Nanobody variants against a bacterial MmcQ/YjbR family protein

The target was a bacterial MmcQ/YjbR family DNA-binding protein.

Target sequence: MHFDDLRAYLQSKAGTFEDFPFGPEPLVAKVRGKMFALVSFRKSPLRISLKCDPNYAIVLRETYPAIQAGYHLNKRHWNTVTLDGSIPEEEVLKMIDQSYKLVVKSLPKAQQQNLESSQ

Starting nanobody: QVQLVESGGGVVQPGRSLRLSCAASGFISSFAYLGWYRQAPGKQRELVASIANETGYENYADSVKGRFTISRDNSKNTMYLQMNSLKPEDTAVYYCATVTPEEVDAGGYAHWGQGTQVTVSS

Predicted complex (target, then binder):
């Protein structure tokens, strides 16, 4: 998966905006001010950090060598995925969707409703 | 409560050097990101340099690459910014900032110092 394709997929999520709060990288995708993806893109392979249910995050790390506990993040709630081709592209997209949904679920109900009405 | 105190600012001539320090009340080894920002009069606060604590990756604004170096000394609980070849456009209030792995979900730095003035003029 190329960076431009990944970036476009992140931007396709309702209410998404990009930020660089920690420097020229990582690129941070946010919804209503909360992070749901961080992309390290200046070196190959790409790495993406995603929020995950803590129990399922352990299962993913045990299943995929390319998945490790989130770099520079709360390691219970975040995984870092190395996009080295060992994980099918559609599985990466599912992990992005799951991260976005978890973050949206943590928002106040009014903000969740605003995102749903924009769909 | 995390408290950050900057020091080392001052008035200097172009081409000279300054070293800024940021002393933390907590252990700097426990933060996710450490950073230096600056704000010139009438301008937005901008990133100068940052370090990702776990990996040691350093990031620099293009305007300071090759002139400024971020560093840390965990034993002194202090982050530094070495500023060489200073130019008038480096004149600003400089702030240090940190965020823990637990706070990073908010998508930015959580703790900020009061700032130290750097003025580069002939």

The structures were computed rather than measured, so every effect on binding is likewise a prediction.

The first step combined V104L and G107Y in the binder's CDR3 (numbering runs sequentially along each chain). Val104 lay against target Phe22, Met35 and Leu73, and the Gly107 backbone hydrogen-bonded to target Lys30. In silico, affinity fell far below that of the starting design, which remained the reference. The variant could not be placed reliably, perhaps because one or both larger side chains did not fit.

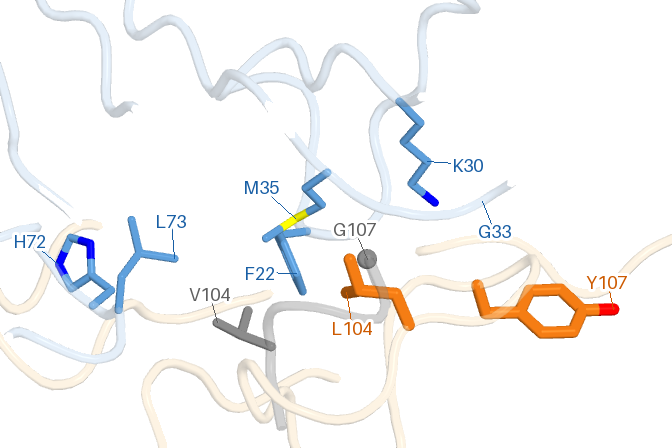
V104L and G107Y overlaid on the reference pose near target Phe22, Lys30, Met35 and Leu73, with old side chains gray, new ones orange and target residues blue. These views use one predicted model apiece and draw its polar contacts as dashes; the text goes by what most predictions agree on, which may be fewer bonds.

Next came S50R and T55R in CDR2. Ser50 hydrogen-bonded to the backbone of target Phe22, while Thr55 touched and hydrogen-bonded to target His72. The predicted effect was strongly unfavorable. No dependable binding mode emerged, and two long, charged side chains may have been too much for sites that held small ones.

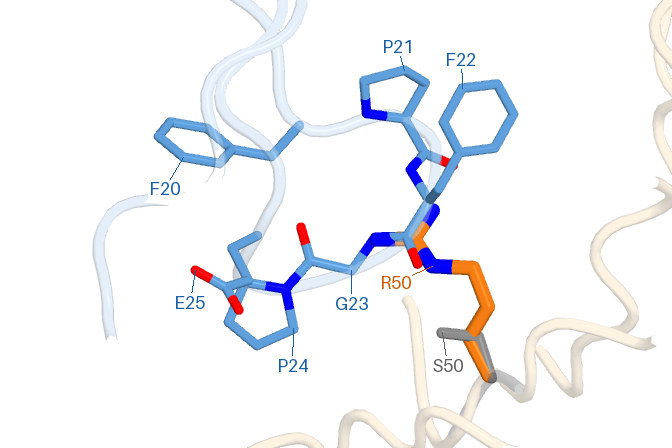
S50R overlaid on the reference pose beside the target stretch from Phe20 to Glu25.

Step three paired Y33F with V99T. Tyr33 in CDR1 rested on target Phe22 and His72, and Val99 in CDR3 grazed that same phenylalanine. With these mutations, the reference was expected to remain the better binder. The variant's placement was uncertain, so contacts could not show whether removing one hydroxyl or adding another was responsible.

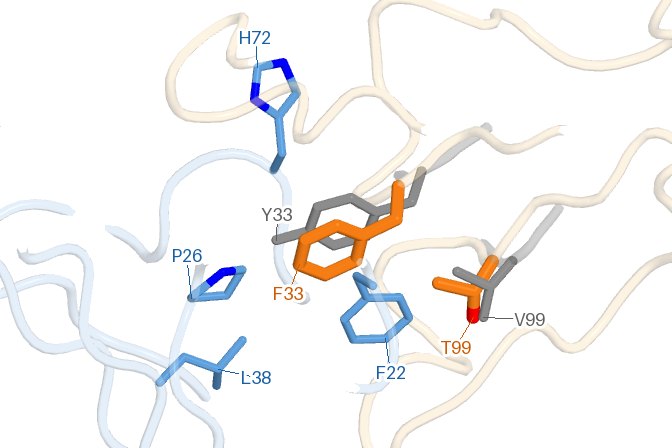
Y33F and V99T with target Phe22, Pro26, Leu38 and His72.

Step four introduced D105E and Y109F in CDR3. Asp105 formed a salt bridge with target Lys51, leaned on and hydrogen-bonded to Trp78, and paired backbones with Met35; Tyr109 touched target Phe22. Once both were in, the modelled interaction strengthened, and this variant became the reference. Both new residues kept the old contacts, while binder Leu47 gained packing against target Phe22 and binder Asn59 a hydrogen bond to its backbone. The longer acid may have reached its partners more comfortably, though either mutation could have been responsible.

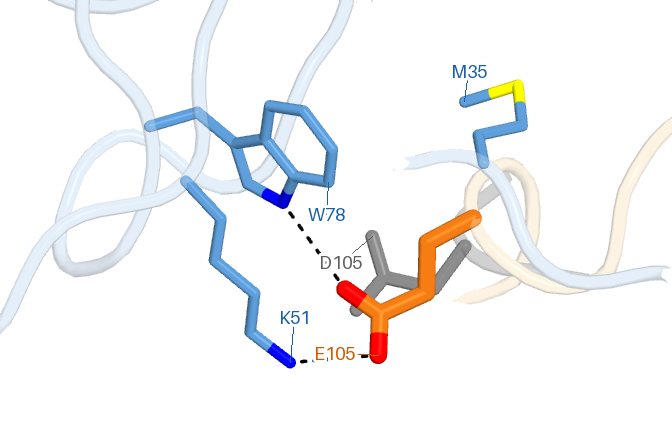
D105E with target Met35, Lys51 and Trp78.

E105Q and G107D followed, changing the acid paired with target Lys51 and the glycine bonded to target Lys30. For this variant, predicted affinity fell steeply relative to the reference. There was no trustworthy pose to inspect, but an amide cannot form a salt bridge, and aspartate may have strained a backbone suited to glycine.

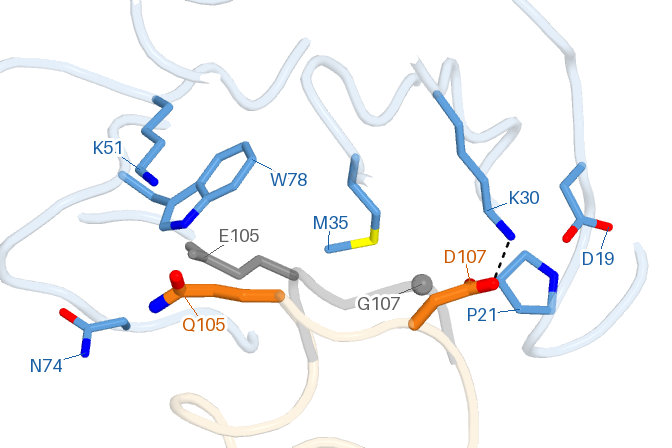
E105Q and G107D with target Asp19, Lys30, Met35, Lys51 and Trp78.

Step six tried Y57R and E105V. Tyr57 in CDR2 hydrogen-bonded to target Glu25 and Arg42, and Glu105 engaged target Met35, Lys51 and Trp78. In the model, the pair appeared to leave the nanobody far worse at binding. Its position was unresolved, plausibly because valine offered neither a charge for the lysine nor a hydrogen-bond acceptor for the tryptophan.

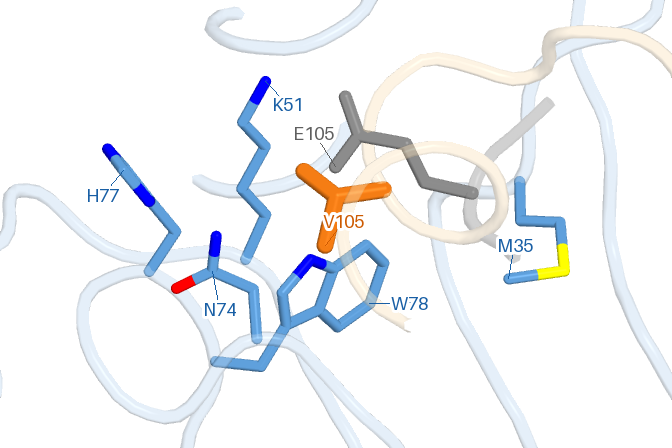
E105V with target Met35, Lys51 and Trp78.

Step seven combined T55G and G107Y, at residues that contacted target His72 and Lys30, respectively. Computed affinity declined sharply from the reference, and no convincing complex formed. Glycine removed the side chain at position 55, while Tyr107 had now appeared in two heavy losses, suggesting little room for a ring there.

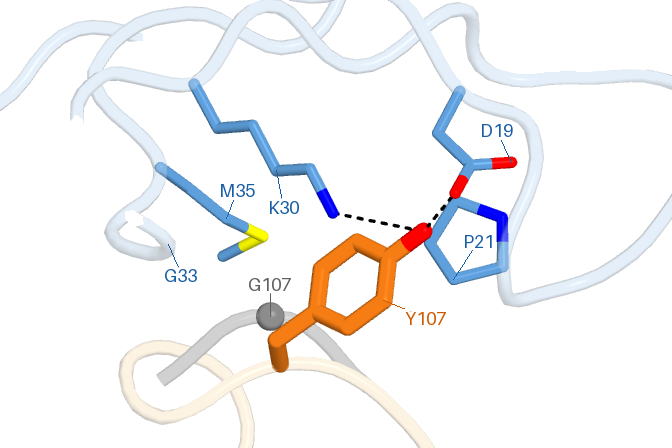
G107Y with target Asp19, Pro21, Lys30, Gly33 and Met35.

Step eight brought T55L and V104I. Thr55 still met target His72, and Val104 sat on target Phe22, Met35 and Leu73. The predicted effect was favorable, and both mutations were carried forward. Leu55 spanned target Tyr71 and His72, hydrogen-bonding to the histidine through its own backbone, and Ile104 kept the valine's partners. Extra nonpolar burial probably outweighed two lost contacts, binder Tyr33 with target His72 and binder Tyr57 with target Glu25.

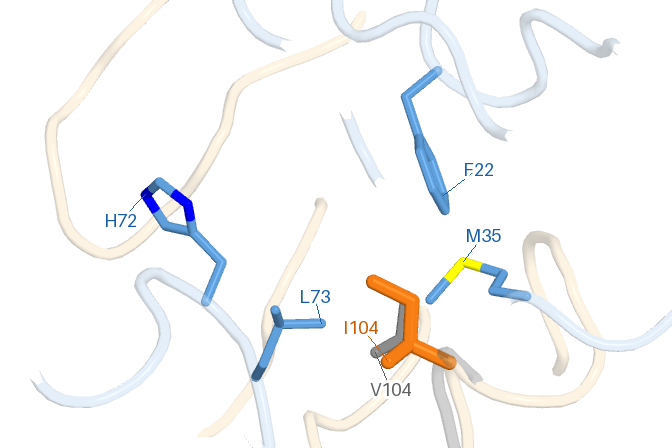
V104I with target Phe22, Met35, His72 and Leu73.

Y33D and G107A then altered the ring lying on target Phe22 and the glycine at target Lys30. With these in place, the reference was predicted to be much the better binder. The variant found no well-defined pose. Putting a charge beside a phenylalanine was probably costly, so the loss could not be pinned on the added methyl at 107.

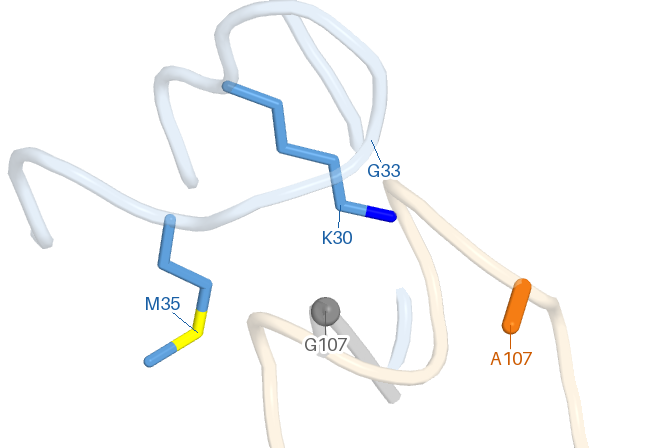
G107A overlaid on the reference pose near target Lys30, Gly33 and Met35.

Step ten made N53V and Y57Q in CDR2. Asn53 only brushed target His72, and Tyr57 by now hydrogen-bonded to target Arg47. Once these were introduced, the computed interaction strengthened, giving a new reference. Val53 stayed peripheral, while Gln57 hydrogen-bonded to target Glu25. That change of partner may have helped, but the contacts did not clearly explain the gain.

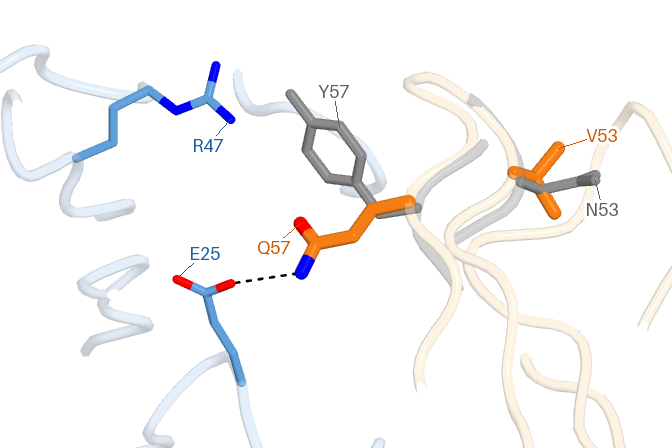
Y57Q and N53V with target Glu25 and Arg47.

Step eleven paired L55N with A106L. Leu55 covered target Tyr71 and His72, whereas Ala106 scarcely reached target Gly33. For this variant, modelled affinity dropped far below the reference. Asn55 kept only the packing on the histidine, and Leu106 merely skimmed target Gly33 and Lys34. Binder Glu54 also lost target Tyr71, and binder Asn59 its bond to target Glu25. Uncovering the tyrosine may have cost more than new contacts by binder Tyr33 and Pro101 returned.

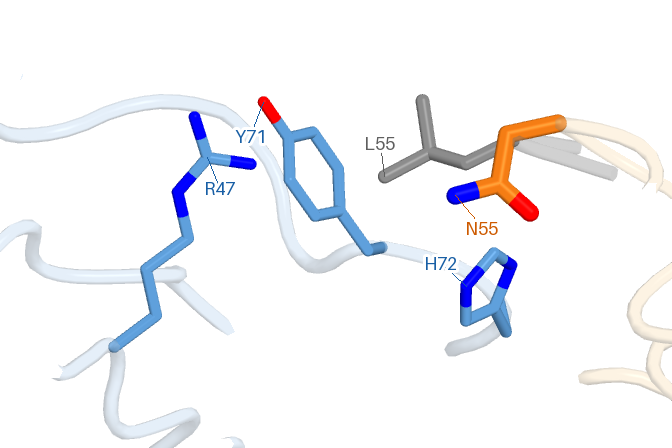
L55N with target Arg47, Tyr71 and His72.

L55V and F109L next shortened that same leucine and replaced the ring resting on target Phe22. In the model, they appeared to make binding much poorer. Both new residues kept their packing partners, but Val55 lacked the backbone hydrogen bond to target His72, and binder Asn59 lost its bonds to target Phe22 and Glu25. Hydrophobicity alone was apparently insufficient without a matching shape.

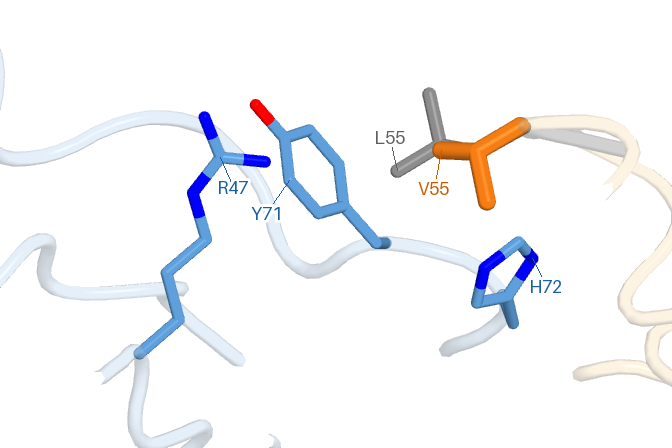
L55V with target Arg47, Tyr71 and His72.

Step thirteen tried E54F and P101M. Glu54 lay against target Tyr71 and His72, hydrogen-bonded to the histidine's backbone and formed a salt bridge with Lys75; Pro101 touched target Leu73. In silico, affinity declined greatly relative to the reference. The geometry was too uncertain to read, although losing the carboxylate and the proline's restraint on CDR3 were both plausible causes.

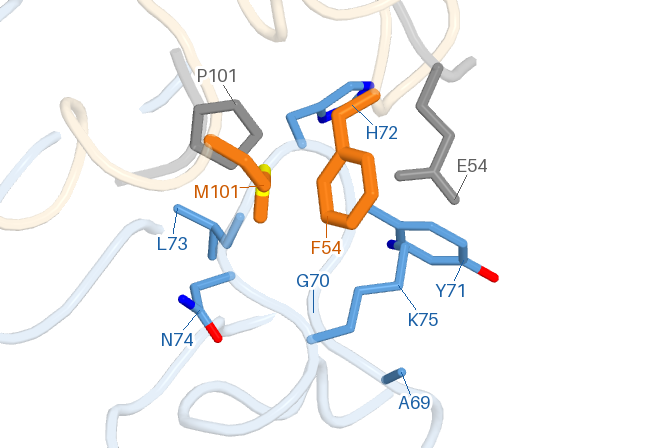
E54F and P101M overlaid on the reference pose along target Ala69 to Lys75.

E54R and P101E addressed the same partners of target Lys75 and Leu73. The computed effect on binding was highly unfavorable. Glu101 still touched the leucine, but Arg54 lost the glutamate's contacts and brought a positive charge near the lysine. Binder Asn59 also gave up contacts with target Phe22 and Gly23. Charge reversal seemed the likeliest cause, consistent with a need for an acid at 54.

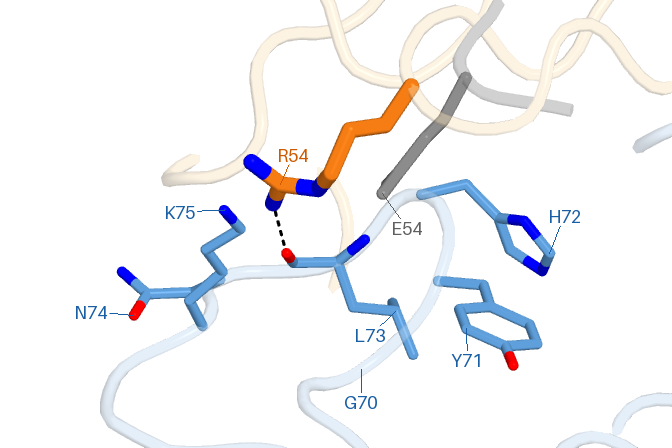
E54R with target Tyr71, His72 and Lys75.

Step fifteen combined L55D with the reversion Q57Y. Leu55 lay across target Tyr71 and His72, and Gln57 bonded to target Glu25. With this pair, the reference was expected to stay the better binder. Tyr57 preserved the bond to the glutamate, but Asp55 only packed against the histidine, which binder Glu54 no longer leaned on. As with asparagine, a short polar residue seemed a poor match for the two rings.

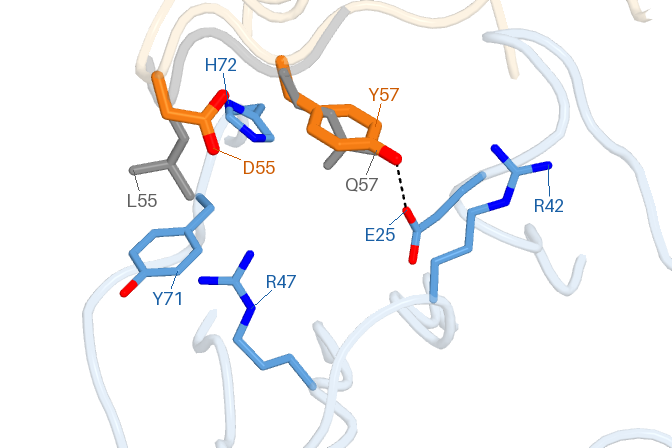
L55D and Q57Y with target Glu25, Arg47, Tyr71 and His72.

Step sixteen introduced S50R and L55H, at the serine bonded to the target Phe22 backbone and the leucine on target Tyr71 and His72. Once they were in, the predicted interaction weakened greatly. Arg50 bonded to the backbones of target Phe22 and Glu25, but binder Asn59 lost contacts with that loop, perhaps crowded out. His55 touched both rings without the backbone hydrogen bond, and binder Glu54 slipped off target Tyr71.

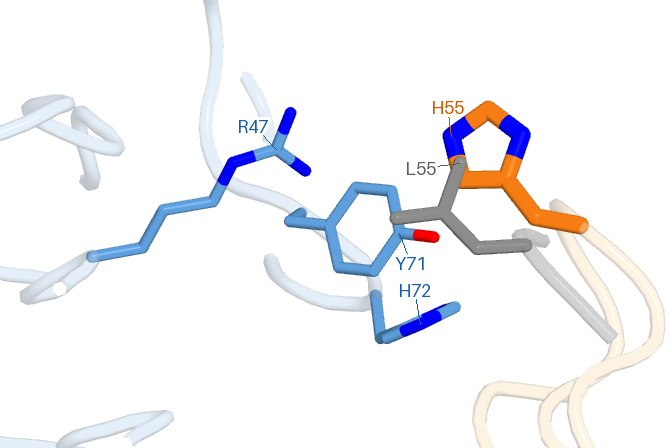
L55H with target Arg47, Tyr71 and His72.

The best design overall was the reference from step ten, carrying N53V, T55L, Y57Q, V104I, D105E and Y109F. It was predicted to bind far better than the start, with a confidently modelled interface.

Final sequence: QVQLVESGGGVVQPGRSLRLSCAASGFISSFAYLGWYRQAPGKQRELVASIAVELGQENYADSVKGRFTISRDNSKNTMYLQMNSLKPEDTAVYYCATVTPEEIEAGGFAHWGQGTQVTVSS

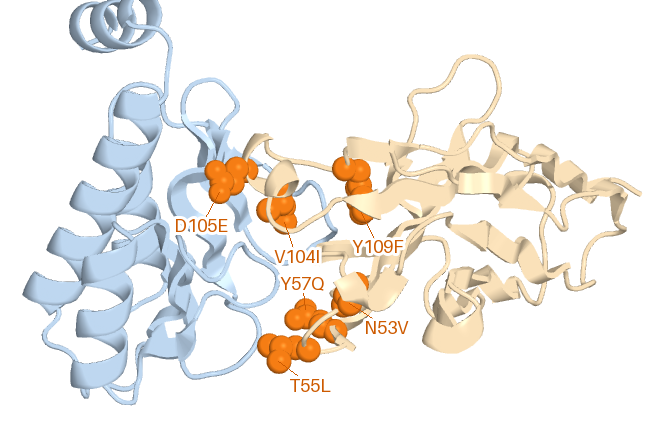
The whole final complex, with the target pale blue, the binder pale orange and side chains that differ from the start as orange spheres.

Because mutations came in pairs, the preferences at single positions remained inferences. The predictions favored a nonpolar surround for target Phe22, built from binder Tyr33, Leu47, Val99, Ile104 and Phe109, with the isoleucine also reaching target Met35 and Leu73. Polar binder residues Tyr37, Ser50, Gln57 and Asn59 hydrogen-bonded along the target loop from Pro21 to Glu25. Around target Tyr71 to Leu73, the favored arrangement was leucine at 55, supported by binder Ala32, Ala52 and Pro101. Glutamates at 54 and 105 met target Lys75 and Lys51, respectively, and glycine at 107 offered its backbone to target Lys30.

The predictions disfavored variants that removed either acid, put a side chain at 107, placed arginine at 50, replaced Tyr33 or Pro101, or lost the ring at 109, along with those that exchanged Leu55 for something shorter or more polar.